Scientist: The target is the archaeal signal recognition particle 19 kDa protein: MRITLYSEYFNEKNSRRLGRKINQKAAKNFTNEKLESILRDLKINFSTRKGAYPRTFYNESVIYDIESEIRKSSLIKIIERRLS
The starting antibody Fv, with heavy (HC) and light (LC) chains each numbered sequentially, is: VH: EVQLQESGPSLVKPSQTLSLTCSVTGDSITSRAWSWIRKFPGNKLEYMGYISSSGNTGYHPSLKSRISITRDTSKNQHYLQLSSVTTEDTATYYCANLQKDYWGEGTLVTVSA VL: DIVLTQSPATLSVTPGDSVSLSCRASQSIMDILHWYQQKSHESPRLLIKYASTLESGIPSRFSGSGSGTDFTLSINSVETEDFGMYFCQQSFSWPRTFGGGTKLEIK

Colleague: All structures and binding outcomes here are computed predictions, not measurements.

Scientist: What does HC Ala33Asn + LC Ser28Tyr do? Ala33's backbone hydrogen-bonds to target Glu67, and Ser28 bonds to target Arg81.

Colleague: Predicted binding is essentially unchanged, so the start remains the parent. Asn33 only grazes the target, and Tyr28 rests against Arg81. New bonds from HC Ser52 and Ser54 to Glu67 may offset those lost.

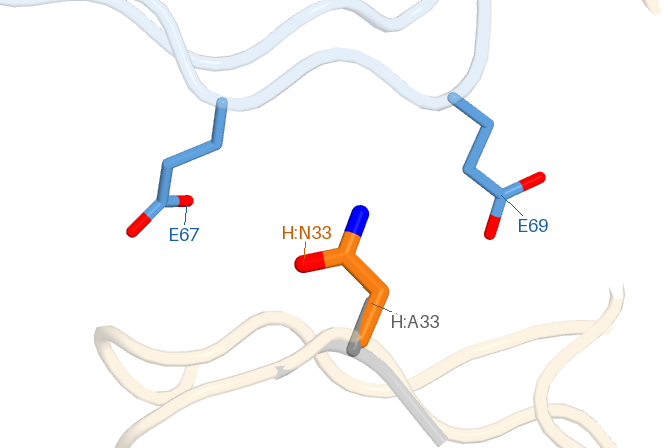
HC Ala33Asn beside target Glu67 and Glu69, with the old side chain gray, the new one orange and target residues blue. Throughout, dashed lines are the polar contacts of just the one model drawn; the text follows the consensus of the predictions, so the two can differ.

Scientist: And HC Tyr50Arg? The tyrosine hydrogen-bonds to the backbone of target Lys43.

Colleague: This variant is predicted to bind more tightly and becomes the parent. Arginine keeps that bond, while HC Ser54 and Asn56 gain bonds to target Asn45. The benefit may come from how the neighboring loop settles.

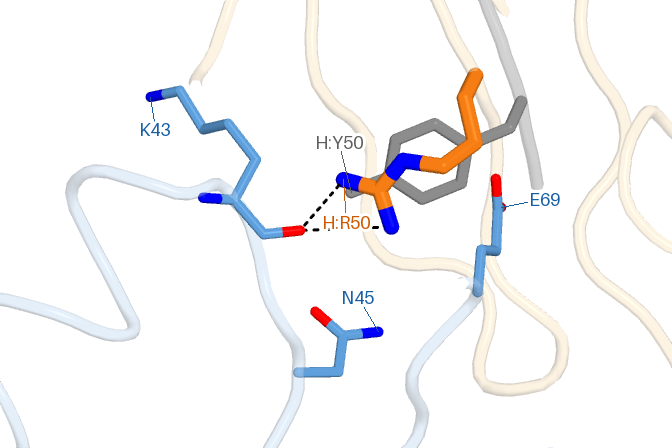
HC Tyr50Arg with target Lys43, Asn45 and Glu69.

Scientist: What about HC Arg50Lys + LC Tyr50Ala? Arg50 holds target Lys43's backbone, while the tyrosine lies against target Arg71 and bonds to its backbone.

Colleague: The predicted effect is strongly negative, with no reliable binding geometry. Alanine cannot replace the ring or its hydroxyl, though lysine could share the blame.

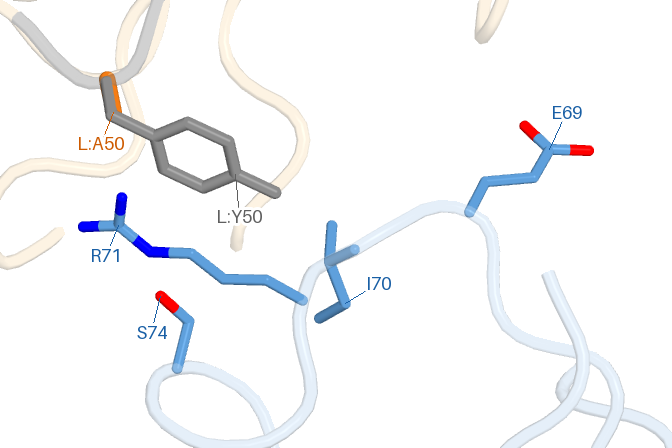
LC Tyr50Ala on the parent's pose, with target Glu69, Ile70, Arg71 and Ser74.

Scientist: LC Arg96 forms a salt bridge with target Glu69. What happens with Arg96Gly?

Colleague: It is expected to be a far weaker binder, and its placement is uncertain. Glycine removes both charge and bulk and may loosen the loop; any of these could matter.

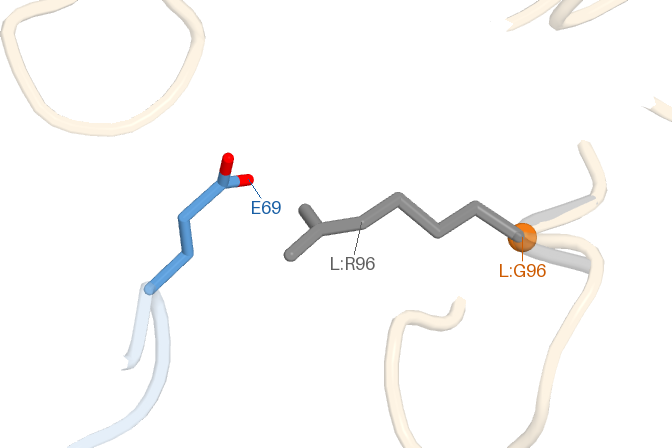
LC Arg96Gly on the parent's pose, with target Glu69.

Scientist: Take HC Ser53Ile + LC Tyr50Met + LC Trp94Arg. On the target, Ser53 bonds to Glu67, Tyr50 holds Arg71, and Trp94 contacts Leu42 and Lys43.

Colleague: The calculation heavily disfavors it and settles on no clear complex. Two hydrogen-bonding hydroxyls disappear, and a positive charge could land near Lys43, but their effects cannot be separated.

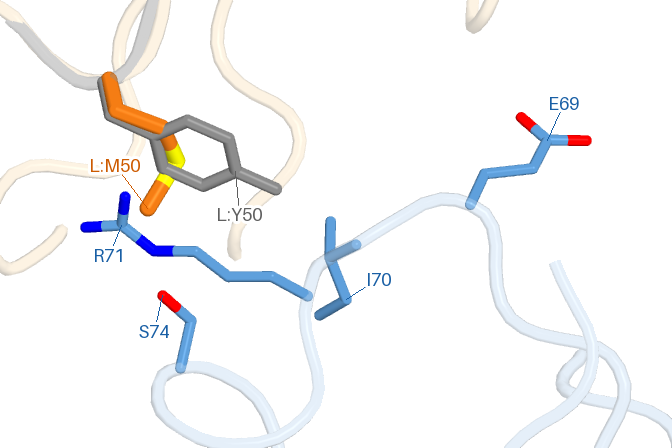
LC Tyr50Met on the parent's pose, with target Glu69, Ile70, Arg71 and Ser74.

Scientist: How about LC Tyr50Trp + Phe92Trp + Ser93Thr? Tyr50 meets target Arg71, Phe92 sits on target Ile78, and Ser93 brushes target Leu42 and Arg82.

Colleague: Much weaker binding is predicted, without a dependable pose. All three side chains grow, so crowding is plausible, though unconfirmed.

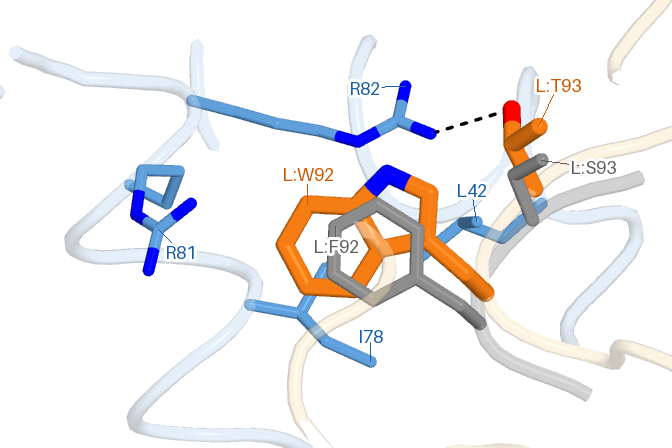
LC Phe92Trp + Ser93Thr with target Leu42, Ile78, Arg81 and Arg82.

Scientist: And HC Arg50Asp + Gly58Gln? Arg50 bonds to target Lys43's backbone, and Gly58 has no consistent contact.

Colleague: The predicted effect is large and negative, leaving the interface unresolved. Aspartate is short and cannot normally donate a hydrogen bond to a backbone carbonyl. Glutamine's part is unknown.

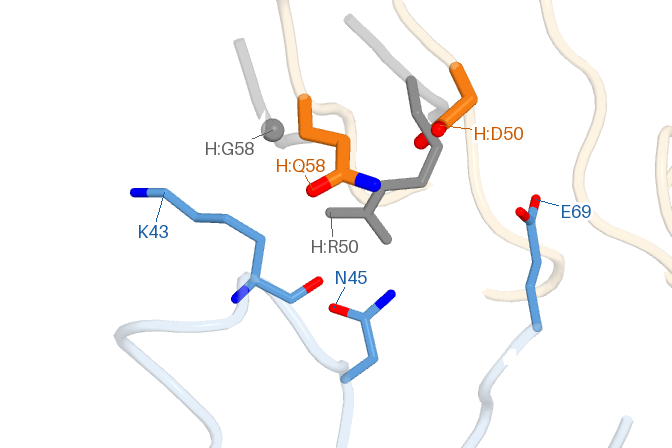
HC Arg50Asp + Gly58Gln with target Lys43, Asn45 and Glu69.

Scientist: What of HC Ser52Lys + LC Phe92Leu? The serine bonds to target Asn45, and the phenylalanine covers target Ile78.

Colleague: That pair is expected to bind far more weakly, with no trustworthy arrangement. Lysine may be too long for the serine's place, while leucine offers less surface than a ring.

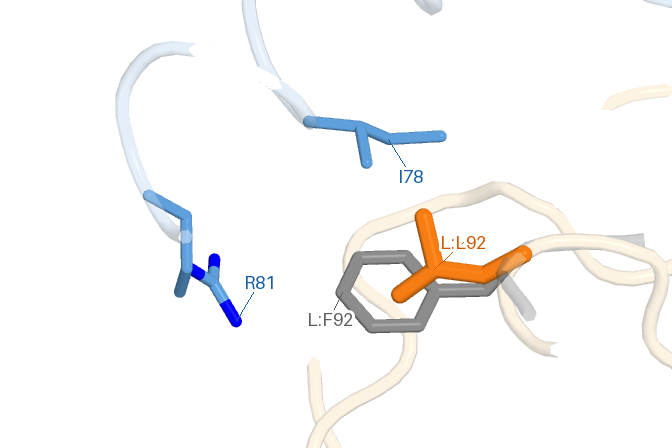
LC Phe92Leu on the parent's pose, with target Ile78 and Arg81.

Scientist: Suppose LC Phe92Leu comes alone, changing only that contact with target Ile78.

Colleague: It is predicted to bind more weakly, though less drastically. Leucine still reaches Ile78, but LC Ile32 loses target Ser74 and HC Ser54 loses its bond to target Asn45. The ring probably seats the binder better, and the comparison suggests HC Ser52Lys does additional harm.

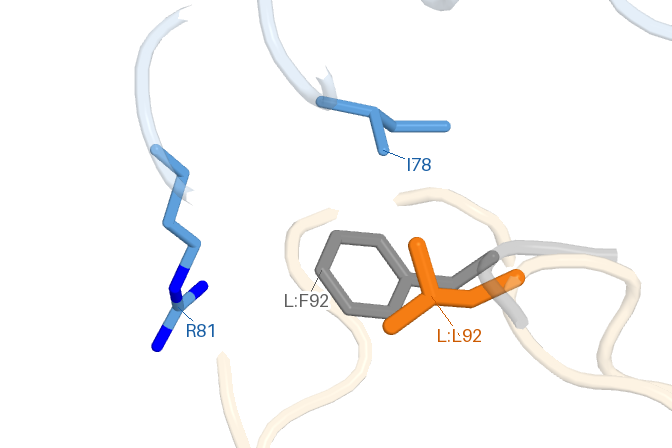
LC Phe92Leu with target Ile78 and Arg81.

Scientist: Consider HC Ser53Glu + HC Ser54His + LC Asp31Ser. The serines bond to target Glu67 and Asn45 respectively, and Asp31 pairs with target Arg71.

Colleague: This is strongly disfavored by the calculation, which finds no convincing docking. Glu53 could repel Glu67, and Ser31 cannot form the salt bridge, but no swap is isolated.

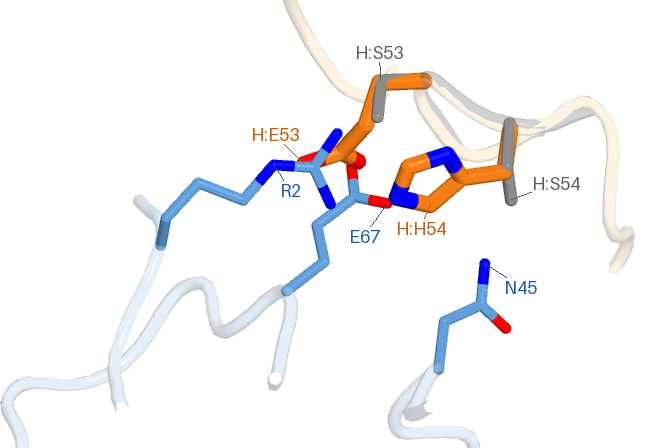
HC Ser53Glu + Ser54His on the parent's pose, with target Arg2, Asn45 and Glu67.

Scientist: What about HC Ser54Lys + HC Gln99Ser + LC Ser91Leu? Ser54 bonds to target Asn45, Gln99 touches target Met1 and bonds to its backbone, and Ser91 skims target Ile70.

Colleague: It is expected to be a stronger binder, and all three swaps enter the parent. Leu91 nestles against Ile70, while Lys54 and Ser99 only graze target Glu67 and Glu69 respectively. Added hydrophobic contact may outweigh the lost bonds, though the credit belongs to the trio.

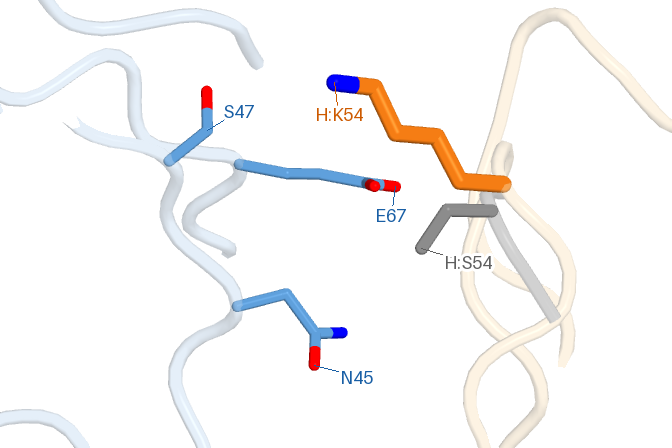
HC Ser54Lys with target Asn45, Ser47 and Glu67.

Scientist: And HC Arg50Tyr + HC Ser52Leu + LC Met30Val? On the target, Arg50 bonds to Lys43's backbone, Ser52 bonds to Asn45, and Met30 spans Lys77, Ile78 and Arg81.

Colleague: Predicted binding is much weaker. Tyr50 keeps the backbone bond, but Leu52 lies against Asn45 and Glu67 without bonding, and Val30 reaches only Lys77. LC Asp31 switches from target Arg71 to Lys77, and LC Ser28 loses Arg81. Shorter reach along that helix may contribute, as may undoing the favored arginine.

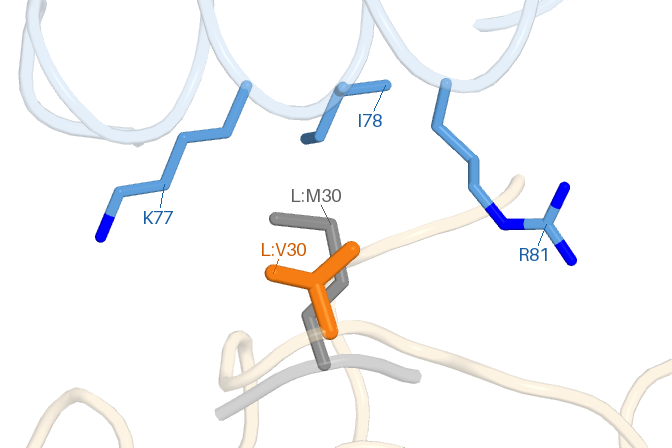
LC Met30Val with target Lys77, Ile78 and Arg81.

Scientist: How does HC Arg50His + LC Tyr50Gln fare? The old residues bond to the backbones of target Lys43 and Arg71 respectively.

Colleague: The predicted effect is negative. Both bonds survive, and Gln50 adds contact with target Ile70 and a bond to target Ser74. Elsewhere, some contacts form and others break, including LC Ser28's bond to target Arg81. These exchanges do not clearly explain the decline.

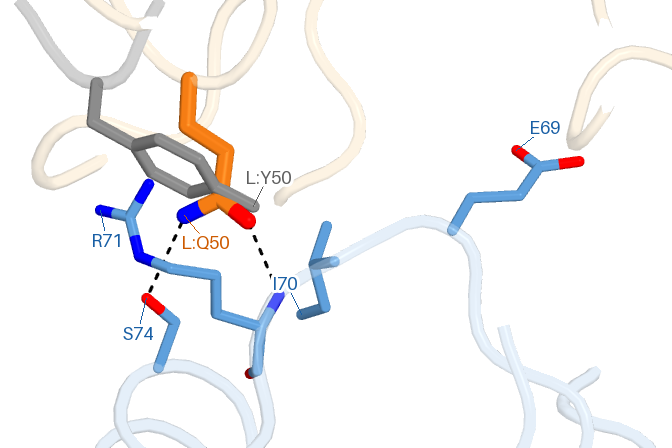
LC Tyr50Gln with target Glu69, Ile70, Arg71 and Ser74.

Scientist: HC Asn56 leans on target Asn45. What does Asn56Ala do?

Colleague: The calculation shows no real preference, so the parent stays. Alanine hardly reaches Asn45, suggesting that this contact contributes little. Target Arg81 trades LC Met30 for LC Phe92.

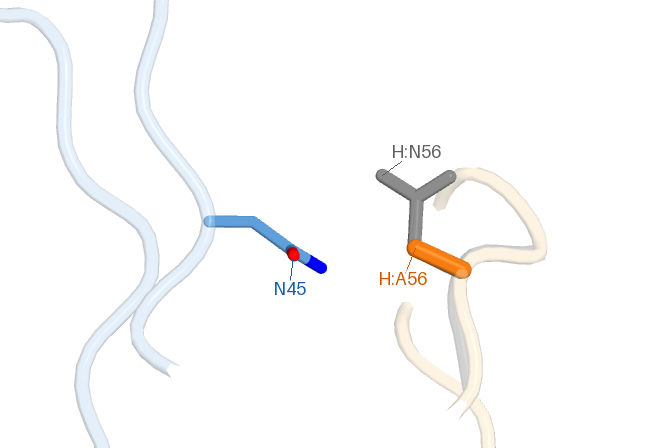
HC Asn56Ala with target Asn45.

Scientist: Take HC Gly58Val + LC Arg96Tyr. Gly58 lacks a lasting contact, and Arg96 has the salt bridge to target Glu69.

Colleague: The pair is favored by the calculation and carried forward. Val58 meets target Lys43, Tyr96 lies against Glu69, and HC Ser99 now hydrogen-bonds to that glutamate, although a few contacts elsewhere lapse. The salt bridge is dispensable in this setting, perhaps because tyrosine, unlike glycine, fills the space while serine supplies a polar partner. Neither swap is assessed alone.

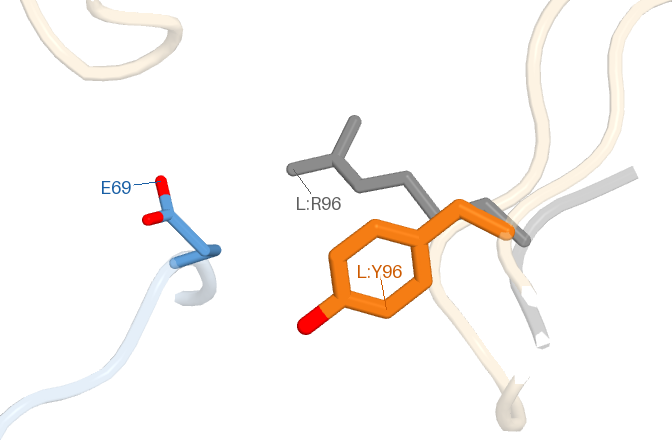
LC Arg96Tyr with target Glu69.

Scientist: What about HC Arg50Lys + LC Leu91Ala + LC Ser93Arg? On the target, Arg50 bonds to Lys43's backbone, Leu91 contacts Glu69 and Ile70, and Ser93 lightly touches Leu42 and Arg82.

Colleague: This variant is predicted to bind far more weakly. Lys50 retains the bond, but Ala91 scarcely reaches Ile70, and Arg93 sits close to the like-charged Arg82. LC Ser28 and Phe92 also lose target Arg81. Lost packing and repulsion are both plausible causes.

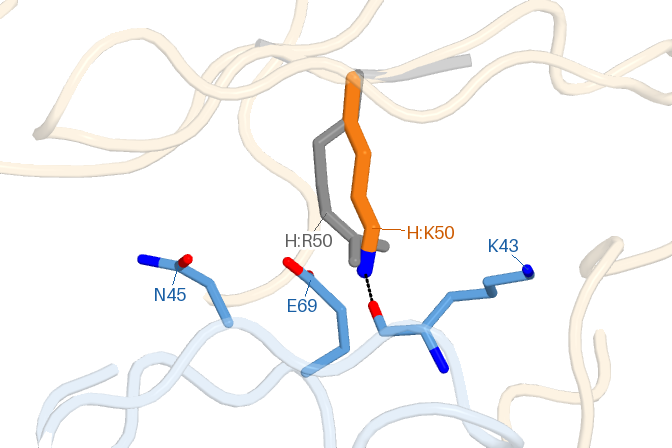
HC Arg50Lys with target Lys43, Asn45 and Glu69.

Scientist: And HC Val58Lys + LC Leu91Tyr + LC Tyr96His? Val58 touches target Lys43, Leu91 touches target Glu69 and Ile70, and Tyr96 lies on Glu69.

Colleague: A much weaker binder is expected, with no well-defined pose, so the parent stands. Lys58 might repel Lys43, Tyr91 might crowd Ile70, and His96 offers a smaller ring.

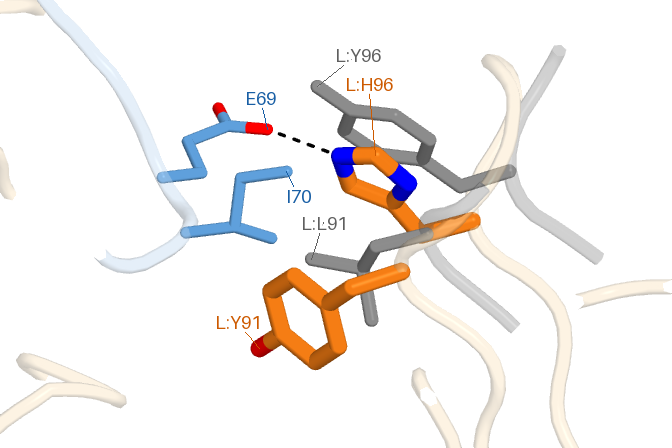
LC Leu91Tyr + Tyr96His with target Glu69 and Ile70.

Scientist: Which design comes out best overall?

Colleague: The one carrying HC Tyr50Arg + Ser54Lys + Gly58Val + Gln99Ser and LC Ser91Leu + Arg96Tyr. It has a confidently modeled interface and is predicted to bind much more tightly than the start: VH: EVQLQESGPSLVKPSQTLSLTCSVTGDSITSRAWSWIRKFPGNKLEYMGRISSKGNTVYHPSLKSRISITRDTSKNQHYLQLSSVTTEDTATYYCANLSKDYWGEGTLVTVSA VL: DIVLTQSPATLSVTPGDSVSLSCRASQSIMDILHWYQQKSHESPRLLIKYASTLESGIPSRFSGSGSGTDFTLSINSVETEDFGMYFCQQLFSWPYTFGGGTKLEIK

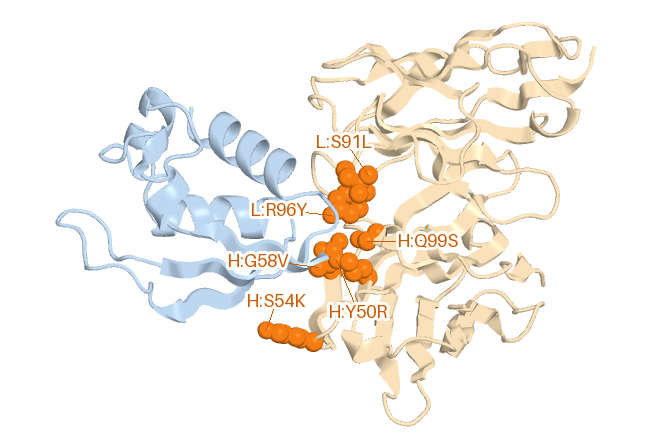
The final complex, with the target pale blue, the binder pale orange and side chains that differ from the start as orange spheres.

Scientist: So what does this target want from a binder?

Colleague: The predictions favor hydrophobic cover over target Ile70 and Ile78, from LC Leu91, Ile32, the long Met30 and the aromatic Phe92. Around target Lys43, they favor HC Arg50 bonding to the backbone, with uncharged HC Val58 and LC Trp94 alongside. Target Glu69 is suited by a bulky LC Tyr96 paired with HC Ser99's hydroxyl.

The best design also keeps HC Ser53 bonded to target Glu67, and LC Tyr50 and the acidic Asp31 on target Arg71. HC Asn56 appears tolerant of trimming.

The calculation argues against glycine at LC 96 and leucine at LC 92. With less certainty, since those swaps come in groups, it disfavors enlarging HC Ser52 or Ser53, replacing LC Tyr50, and placing like charges beside target Lys43, Glu67 or Arg82.